# Nanobody variants against a DUF4160 domain-containing protein

The target is a DUF4160 domain-containing protein from Alphaproteobacteria.

Target sequence: MPVIFRQDGFRFFFYSNEGSPLEPIHVHVRKGEGDAKFWLSPVGLAASDGFDARTLRQLEKIVQDRATFIERAWHEHFG

Starting nanobody (VHH): ELQLVESGGGLVQAGGSLTVSCAASGDTSGIELRGWSRQAPGKERELVAEINPYGLTIYADTVKGRFTISRDNAKNTLYLQMNSLKPEDTAMYYCAADKDIREDTWEEHWGQGTQVTVSG

Folding the sequences together gives this model.
Amino acid sequence: MPVIFRQDGFRFFFYSNEGSPLEPIHVHVRKGEGDAKFWLSPVGLAASDGFDARTLRQLEKIVQDRATFIERAWHEHFG
Amino acid sequence: ELQLVESGGGLVQAGGSLTVSCAASGDTSGIELRGWSRQAPGKERELVAEINPYGLTIYADTVKGRFTISRDNAKNTLYLQMNSLKPEDTAMYYCAADKDIREDTWEEHWGQGTQVTVSG
């Protein structure tokens, strides 16, 4: 699982077998037992477990701020 | 047991250059050398540079254009080229790695650090 970047103790990554033509661009986030999935186009929460609402707002802001970097990493990973 | 050893630190005059390196040895299976952080006396540790598996880099604003991170996967070694050094770059420089434990679980590992002192 390639880690794209880390911020504030969160690990932002792709699963190796994701990004088939059937799924839009997205990123996974993990810290401890918490995980989340965010869409990129537009940025928005897709799924989460173990994070509270304040954390999810923080994560959405991070994904918005890093969106171009995540998109570059996506295209490098999936072509 | 995984070991991360930084080297290359030292005393340098302002405007000078220095390369620090971080070599991983021991149990390196599942390791990803990820980046450099620094800590000056009385300050919190701050991110300096990261490099991801695709070679995409992130730099702190305070070092952009002056520092370059690179990685030699064959040697399990991470580098930081520091140019145009300033007294405010004085700090202990730490490398960081993640070690995969399971498919979705990792351990964070830090080296002991190498001191960079910039006199002006």

The structures and binding effects below all come from computation, so treat them as plausible estimates rather than measurements.

## 1. Leu56Trp

Leu56, in the nanobody's CDR2, rests against the target's helical residues Phe69, Arg72 and Ala73. Tryptophan here is strongly disfavored by the calculation, and the starting design remains the parent sequence. The model cannot place this variant reliably, so it is only a guess that the indole is too bulky for the spot.

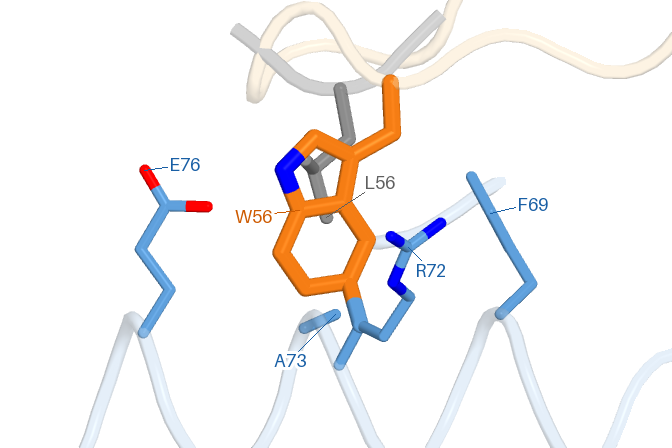
Leu56Trp, with the old side chain in gray, the new one in orange and target residues Phe69, Arg72, Ala73 and Glu76 in blue. In every panel, a dashed line is a polar contact in that particular model; the description keeps to bonds found in a majority of the models.

## 2. Pro53Ile/Asp104Ala

Pro53 in CDR2 touches target Pro2. Asp104 in CDR3 touches target Met1 and holds target Arg30 through a salt bridge and a backbone hydrogen bond. The modelled interaction gets much stronger, and this variant becomes the parent sequence.

Ile53 still meets Pro2. Ala104 gives up the salt bridge but keeps the backbone bond and now lies against target Phe13, while nanobody Glu103 reaches target Tyr15. A small nonpolar side chain may seat CDR3 better beside these aromatic rings, though either replacement could be responsible for the gain.

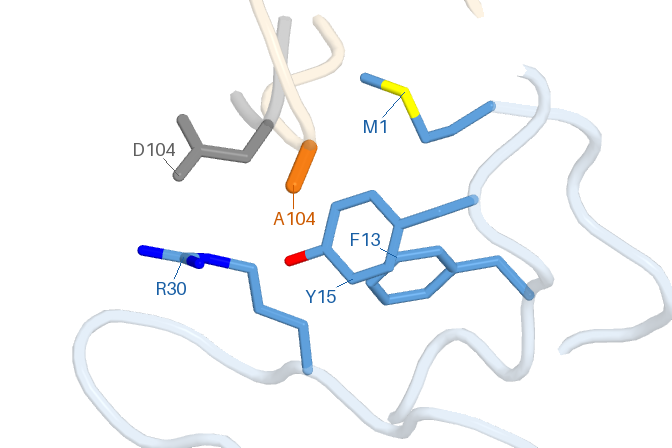
Asp104Ala with target Met1, Phe13, Tyr15 and Arg30.

## 3. Glu50Val

Glu50 in CDR2 hydrogen-bonds to the backbone of Arg6, in a target strand. Valine is predicted to be very harmful and is not kept. No dependable complex emerges, but valine's short hydrocarbon side chain cannot make that bond, which may help align the nanobody with the strand.

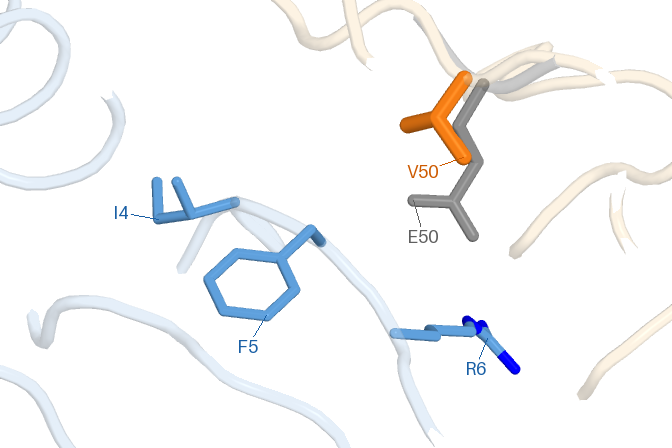
Glu50Val beside target Ile4, Phe5 and Arg6.

## 4. Leu56Tyr/Asp98Arg

Leu56 contacts target Phe69, Arg72 and Ala73, and Asp98 in CDR3 forms salt bridges with target Arg6 and Arg11. The pair is computed to be highly unfavorable, so the parent sequence stands. The binding geometry is too uncertain to read. Arg98 would plausibly be repelled by those arginines, but the tyrosine may contribute too.

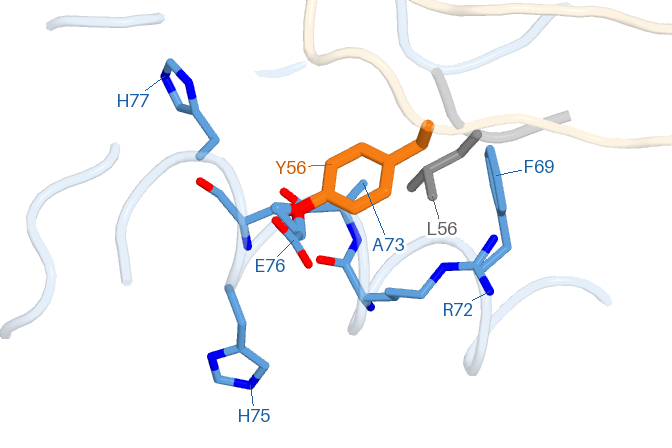
Leu56Tyr among target residues including Phe69, Arg72 and Ala73.

## 5. Asp100Leu

Asp100 sits in CDR3 and has no consistent partner on the target. The calculation favors leucine, which joins the parent sequence. Leu100 makes no lasting contact in this variant either, so the contacts do not explain the gain. An effect on the loop's shape is one possibility.

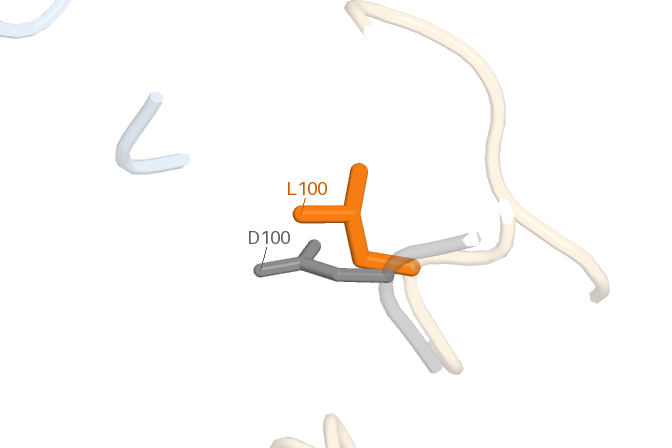
Asp100Leu, with no target residue near enough to be drawn.

## 6. Trp106Met

Trp106 in CDR3 lies against target Val3, Arg11 and Phe13. With methionine, the modelled interaction gets much weaker, and tryptophan stays.

Met106 touches only target Met1 and Arg11. Nearby nanobody residues also lose contacts: Asp98 its salt bridge to Arg11, Glu103 its contact with Met1, and Ala104 its contact with Phe13. The broad, rigid indole probably both covers this patch and braces the loop, which a slim, flexible side chain would do poorly.

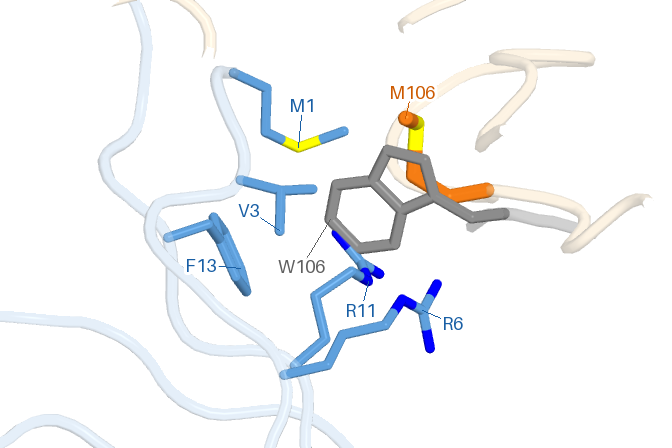
Trp106Met with target Met1, Val3, Arg6, Arg11 and Phe13.

## 7. Ile58Ser

Ile58 in CDR2 nestles among target Phe5, Arg66 and Phe69. Serine is heavily disfavored by the calculation and is dropped. Ser58 hydrogen-bonds to Arg66, and nanobody Ala104 picks up target Tyr15, but position 58 no longer touches either phenylalanine. The polar bond apparently cannot make up for the lost hydrophobic contact.

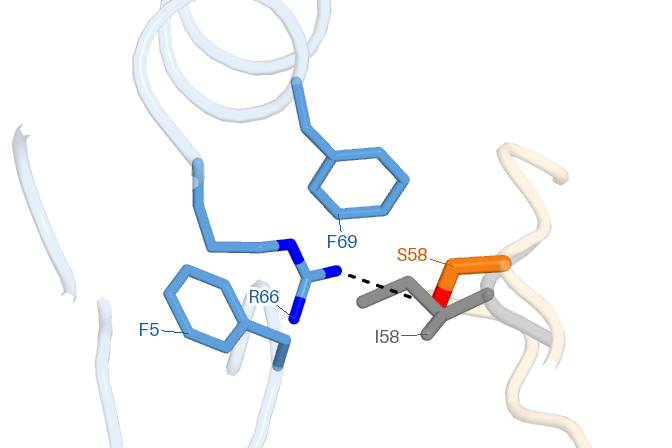
Ile58Ser facing target Phe5, Arg66 and Phe69.

## 8. Tyr54Phe/Ile58Thr

Tyr54 in CDR2 touches target Pro2, Ala73, Glu76 and His77, and hydrogen-bonds to that histidine. Ile58 meets target Phe5, Arg66 and Phe69. Together the replacements are predicted to be very harmful, and neither is carried forward.

The model finds no trustworthy arrangement for the complex. Phenylalanine lacks tyrosine's hydrogen-bonding hydroxyl, and threonine is smaller and more polar than isoleucine, so either change could matter.

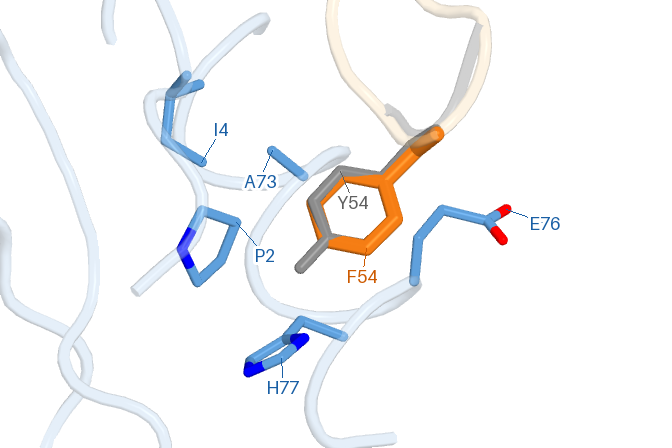
Tyr54Phe with target Pro2, Ile4, Ala73, Glu76 and His77.

## 9. Arg34Leu

Arg34 in CDR1 touches target Val3, hydrogen-bonds to its backbone and sits near target Arg6. This replacement is computed to be favorable and enters the parent sequence.

Leu34 has no persistent target contact, but its neighbors gain some. Nanobody Glu32 touches target Pro2 and takes over the bond to the Val3 backbone, and nanobody Leu33 meets target Phe5. Removing a positive charge near Arg6 likely relieves repulsion and lets CDR1 settle against the target.

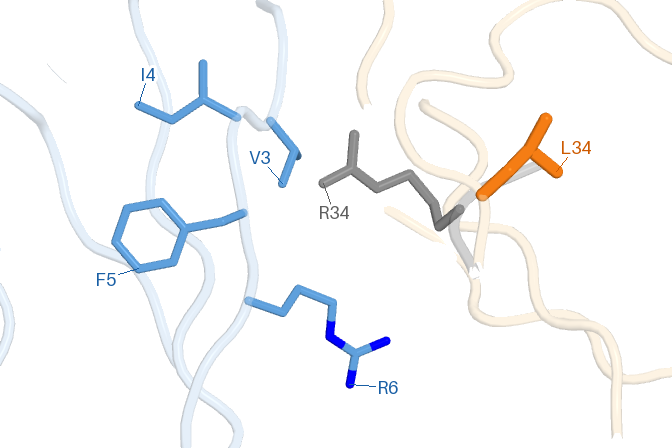
Arg34Leu near target Val3, Ile4, Phe5 and Arg6.

## 10. Glu108Asp

Glu108 in CDR3 forms a salt bridge with target Arg6. The shorter acid is predicted to be harmless but to offer no clear benefit, so the parent sequence keeps glutamate. Asp108 pairs with both target Arg6 and Arg11, and nanobody Asp98 adds contact with Arg11. Keeping the negative charge may matter more here than side-chain length.

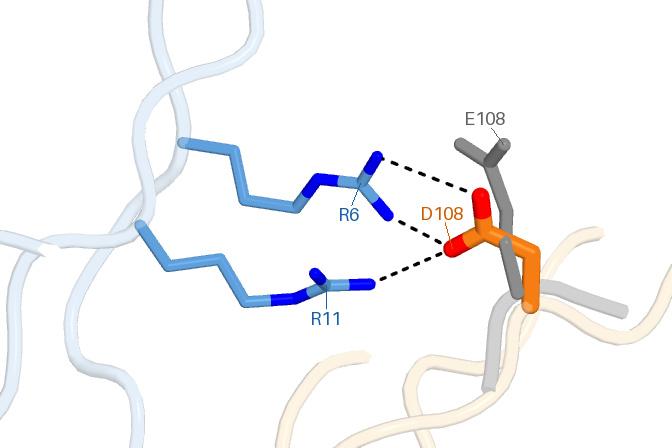
Glu108Asp with target Arg6 and Arg11.

## 11. Trp106Arg

In the parent sequence, Trp106 covers target Val3, Arg11 and Phe13. Arginine makes the modelled interaction far weaker and is not retained.

Arg106 still touches Val3 and Arg11 and hydrogen-bonds to the backbone of target Met1, but it loses Phe13 and puts a positive charge beside Arg11. Nanobody Glu32 also loses its bond to Val3, Ala104 leaves Phe13, and Leu100 loses a Met1 contact it makes in the current parent sequence. Lost aromatic packing is a likely cause, perhaps compounded by repulsion.

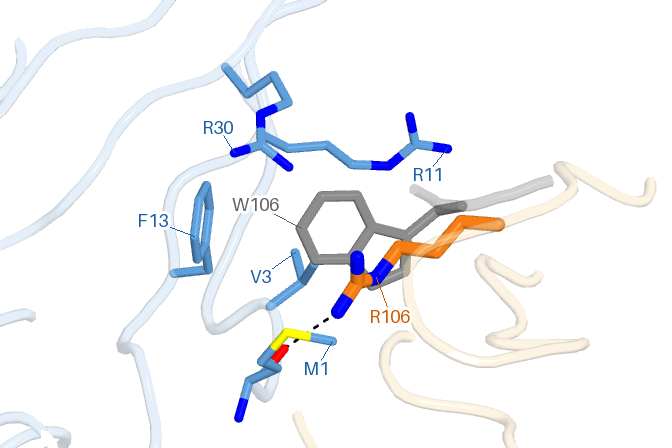
Trp106Arg with target Met1, Val3, Arg11, Phe13 and Arg30.

## 12. Tyr54Thr/Glu107Tyr

Tyr54 contacts target Pro2, Glu76 and His77, with a hydrogen bond to the last, whereas Glu107 in CDR3 has no regular target partner. The calculation strongly disfavors this variant, leaving the parent sequence unchanged. Its position on the target is unresolved. Threonine is probably too short to span the tyrosine's site, although an effect of Tyr107 cannot be excluded.

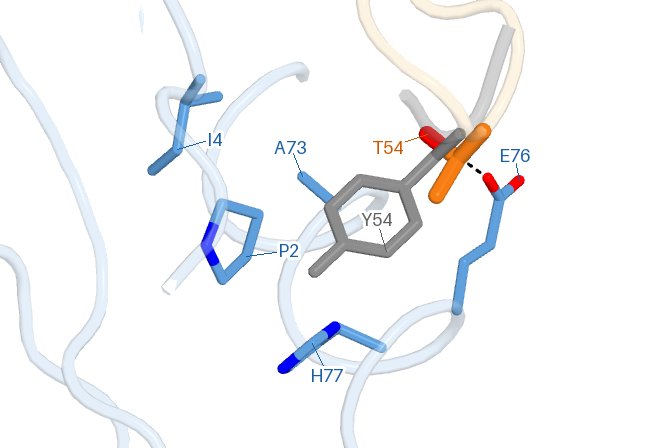
Tyr54Thr beside target Pro2, Ile4, Ala73, Glu76 and His77.

## 13. Asn52Pro/Glu108Met

Asn52 in CDR2 touches target Ile4 and hydrogen-bonds to its backbone, while Glu108 pairs with target Arg6. The combination is computed to be very unfavorable and is set aside. There is no reliable structure to inspect. Proline lacks the amide side chain and may distort CDR2, and methionine cannot form a salt bridge, but their effects cannot be separated.

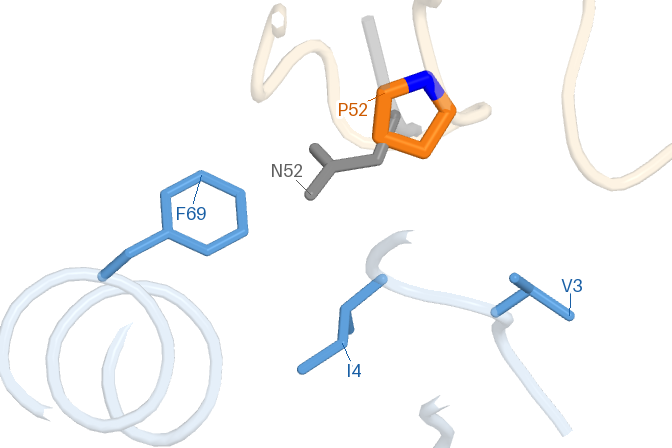
Asn52Pro with target Val3, Ile4 and Phe69.

## 14. Leu56Tyr/Ile58Phe

Leu56 and Ile58 share target Phe69, with the leucine also touching target Arg72 and Ala73 and the isoleucine target Phe5 and Arg66. With aromatic rings at both positions, the modelled interaction gets much weaker, so the parent sequence stands.

Tyr56 keeps the leucine's partners and adds a hydrogen bond to the Arg72 backbone, but Phe58 retains only Arg66. Nanobody Glu50 gains a salt bridge to target Arg6 while losing Phe5, and nanobody Asn52 no longer rests on target Ile4. Together the larger rings may lever CDR2 out of its close fit along the strand.

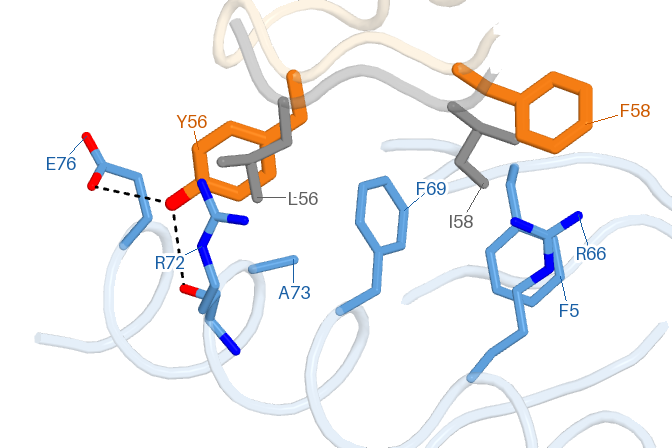
Leu56Tyr/Ile58Phe with target Phe5, Arg66, Phe69, Arg72, Ala73 and Glu76.

## 15. Ala104Val/Trp106Glu

Ala104 touches target Phe13 and bonds through its backbone to target Arg30, and Trp106 lies on target Val3, Arg11 and Phe13. These replacements are predicted to be highly harmful, and neither is adopted.

Val104 makes no stable contact. Glu106 forms a salt bridge with Arg11 but loses the nonpolar partners. Nanobody Glu32 adds contact with Val3, while nanobody Glu103 leaves target Met1. The charge pair seems a poor substitute for the indole, and valine's extra bulk may also displace the loop.

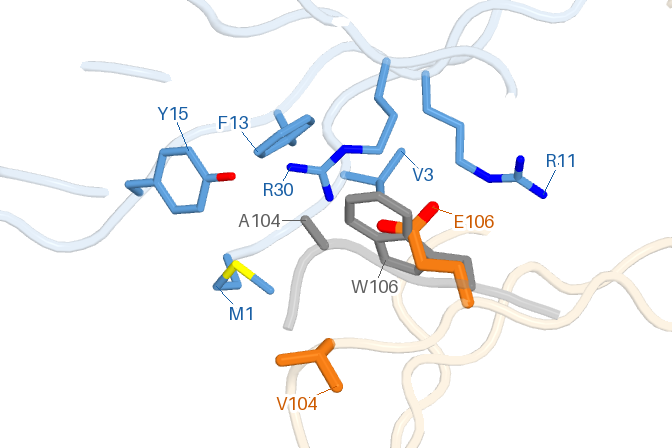
Ala104Val/Trp106Glu with target Met1, Val3, Arg11, Phe13, Tyr15 and Arg30.

## 16. Tyr54Arg/Thr57Tyr

Tyr54 sits against target Pro2, Glu76 and His77, and Thr57, also in CDR2, only grazes target Phe69. This variant is disfavored by the calculation by a wide margin and is not kept.

Arg54 still touches Glu76 and hydrogen-bonds to His77, but the tyrosine's packing against Pro2 and His77 is gone. Tyr57 makes little contact, like the threonine. Losing the ring at position 54 is the likelier cause, though that replacement is not tested alone.

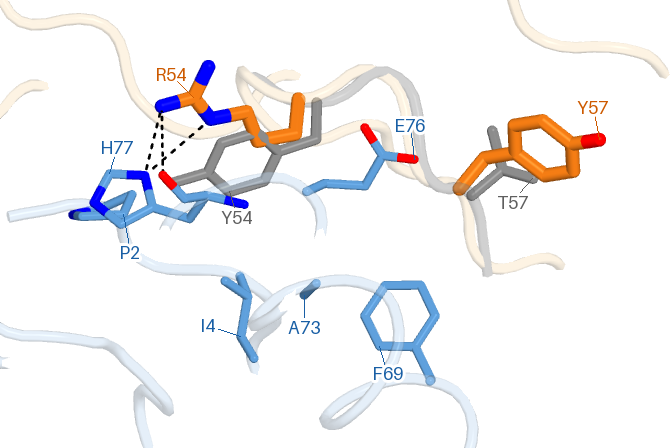
Tyr54Arg/Thr57Tyr with target residues including Pro2, Phe69, Glu76 and His77.

## The top-ranked design and what the target favors

Variant 9 ranks highest overall. It carries Arg34Leu/Pro53Ile/Asp100Leu/Asp104Ala, its interface is modelled with confidence, and its predicted interaction is much stronger than that of the starting design.

Final sequence: ELQLVESGGGLVQAGGSLTVSCAASGDTSGIELLGWSRQAPGKERELVAEINIYGLTIYADTVKGRFTISRDNAKNTLYLQMNSLKPEDTAMYYCAADKLIREATWEEHWGQGTQVTVSG

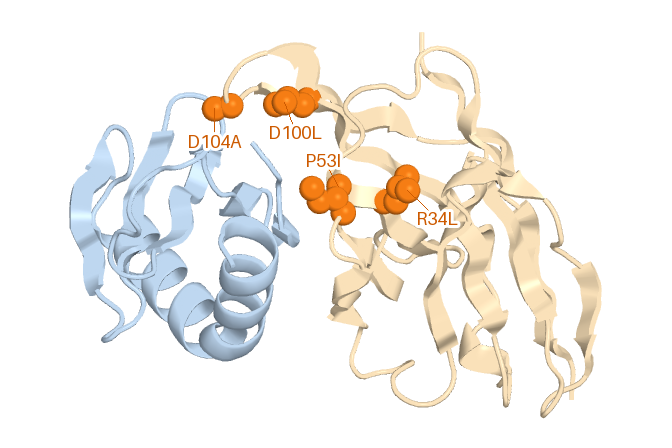
The whole final complex, with the target in pale blue, the nanobody in pale orange and side chains that differ from the start as orange spheres.

The predictions favor a CDR2 with medium-sized aliphatic residues, Leu56 and Ile58, around target Phe69. They also favor polar side chains that bond to the target strand's backbone, as Glu50 does at Arg6 and Asn52 at Ile4. Tyr54 supplies both a ring and a hydrogen bond at target His77, although the evidence for positions 52 and 54 comes only from paired replacements.

In CDR3, the calculations prefer tryptophan at 106, across target Val3, Arg11 and Phe13, with a small Ala104 nearby that is favored jointly with Ile53. Acids at 98 and 108 complement target Arg6 and Arg11, and either acid serves at 108. Leucine is preferred to the original charged residue at both 34 and 100.

The predictions argue against placing positive charge near target Arg6 or Arg11, crowding nanobody positions 56 and 58 with large rings, and removing the hydrogen-bonding group of Glu50. They also repeatedly disfavor giving up close nonpolar contact at 58 or 106 in exchange for a new hydrogen bond or salt bridge.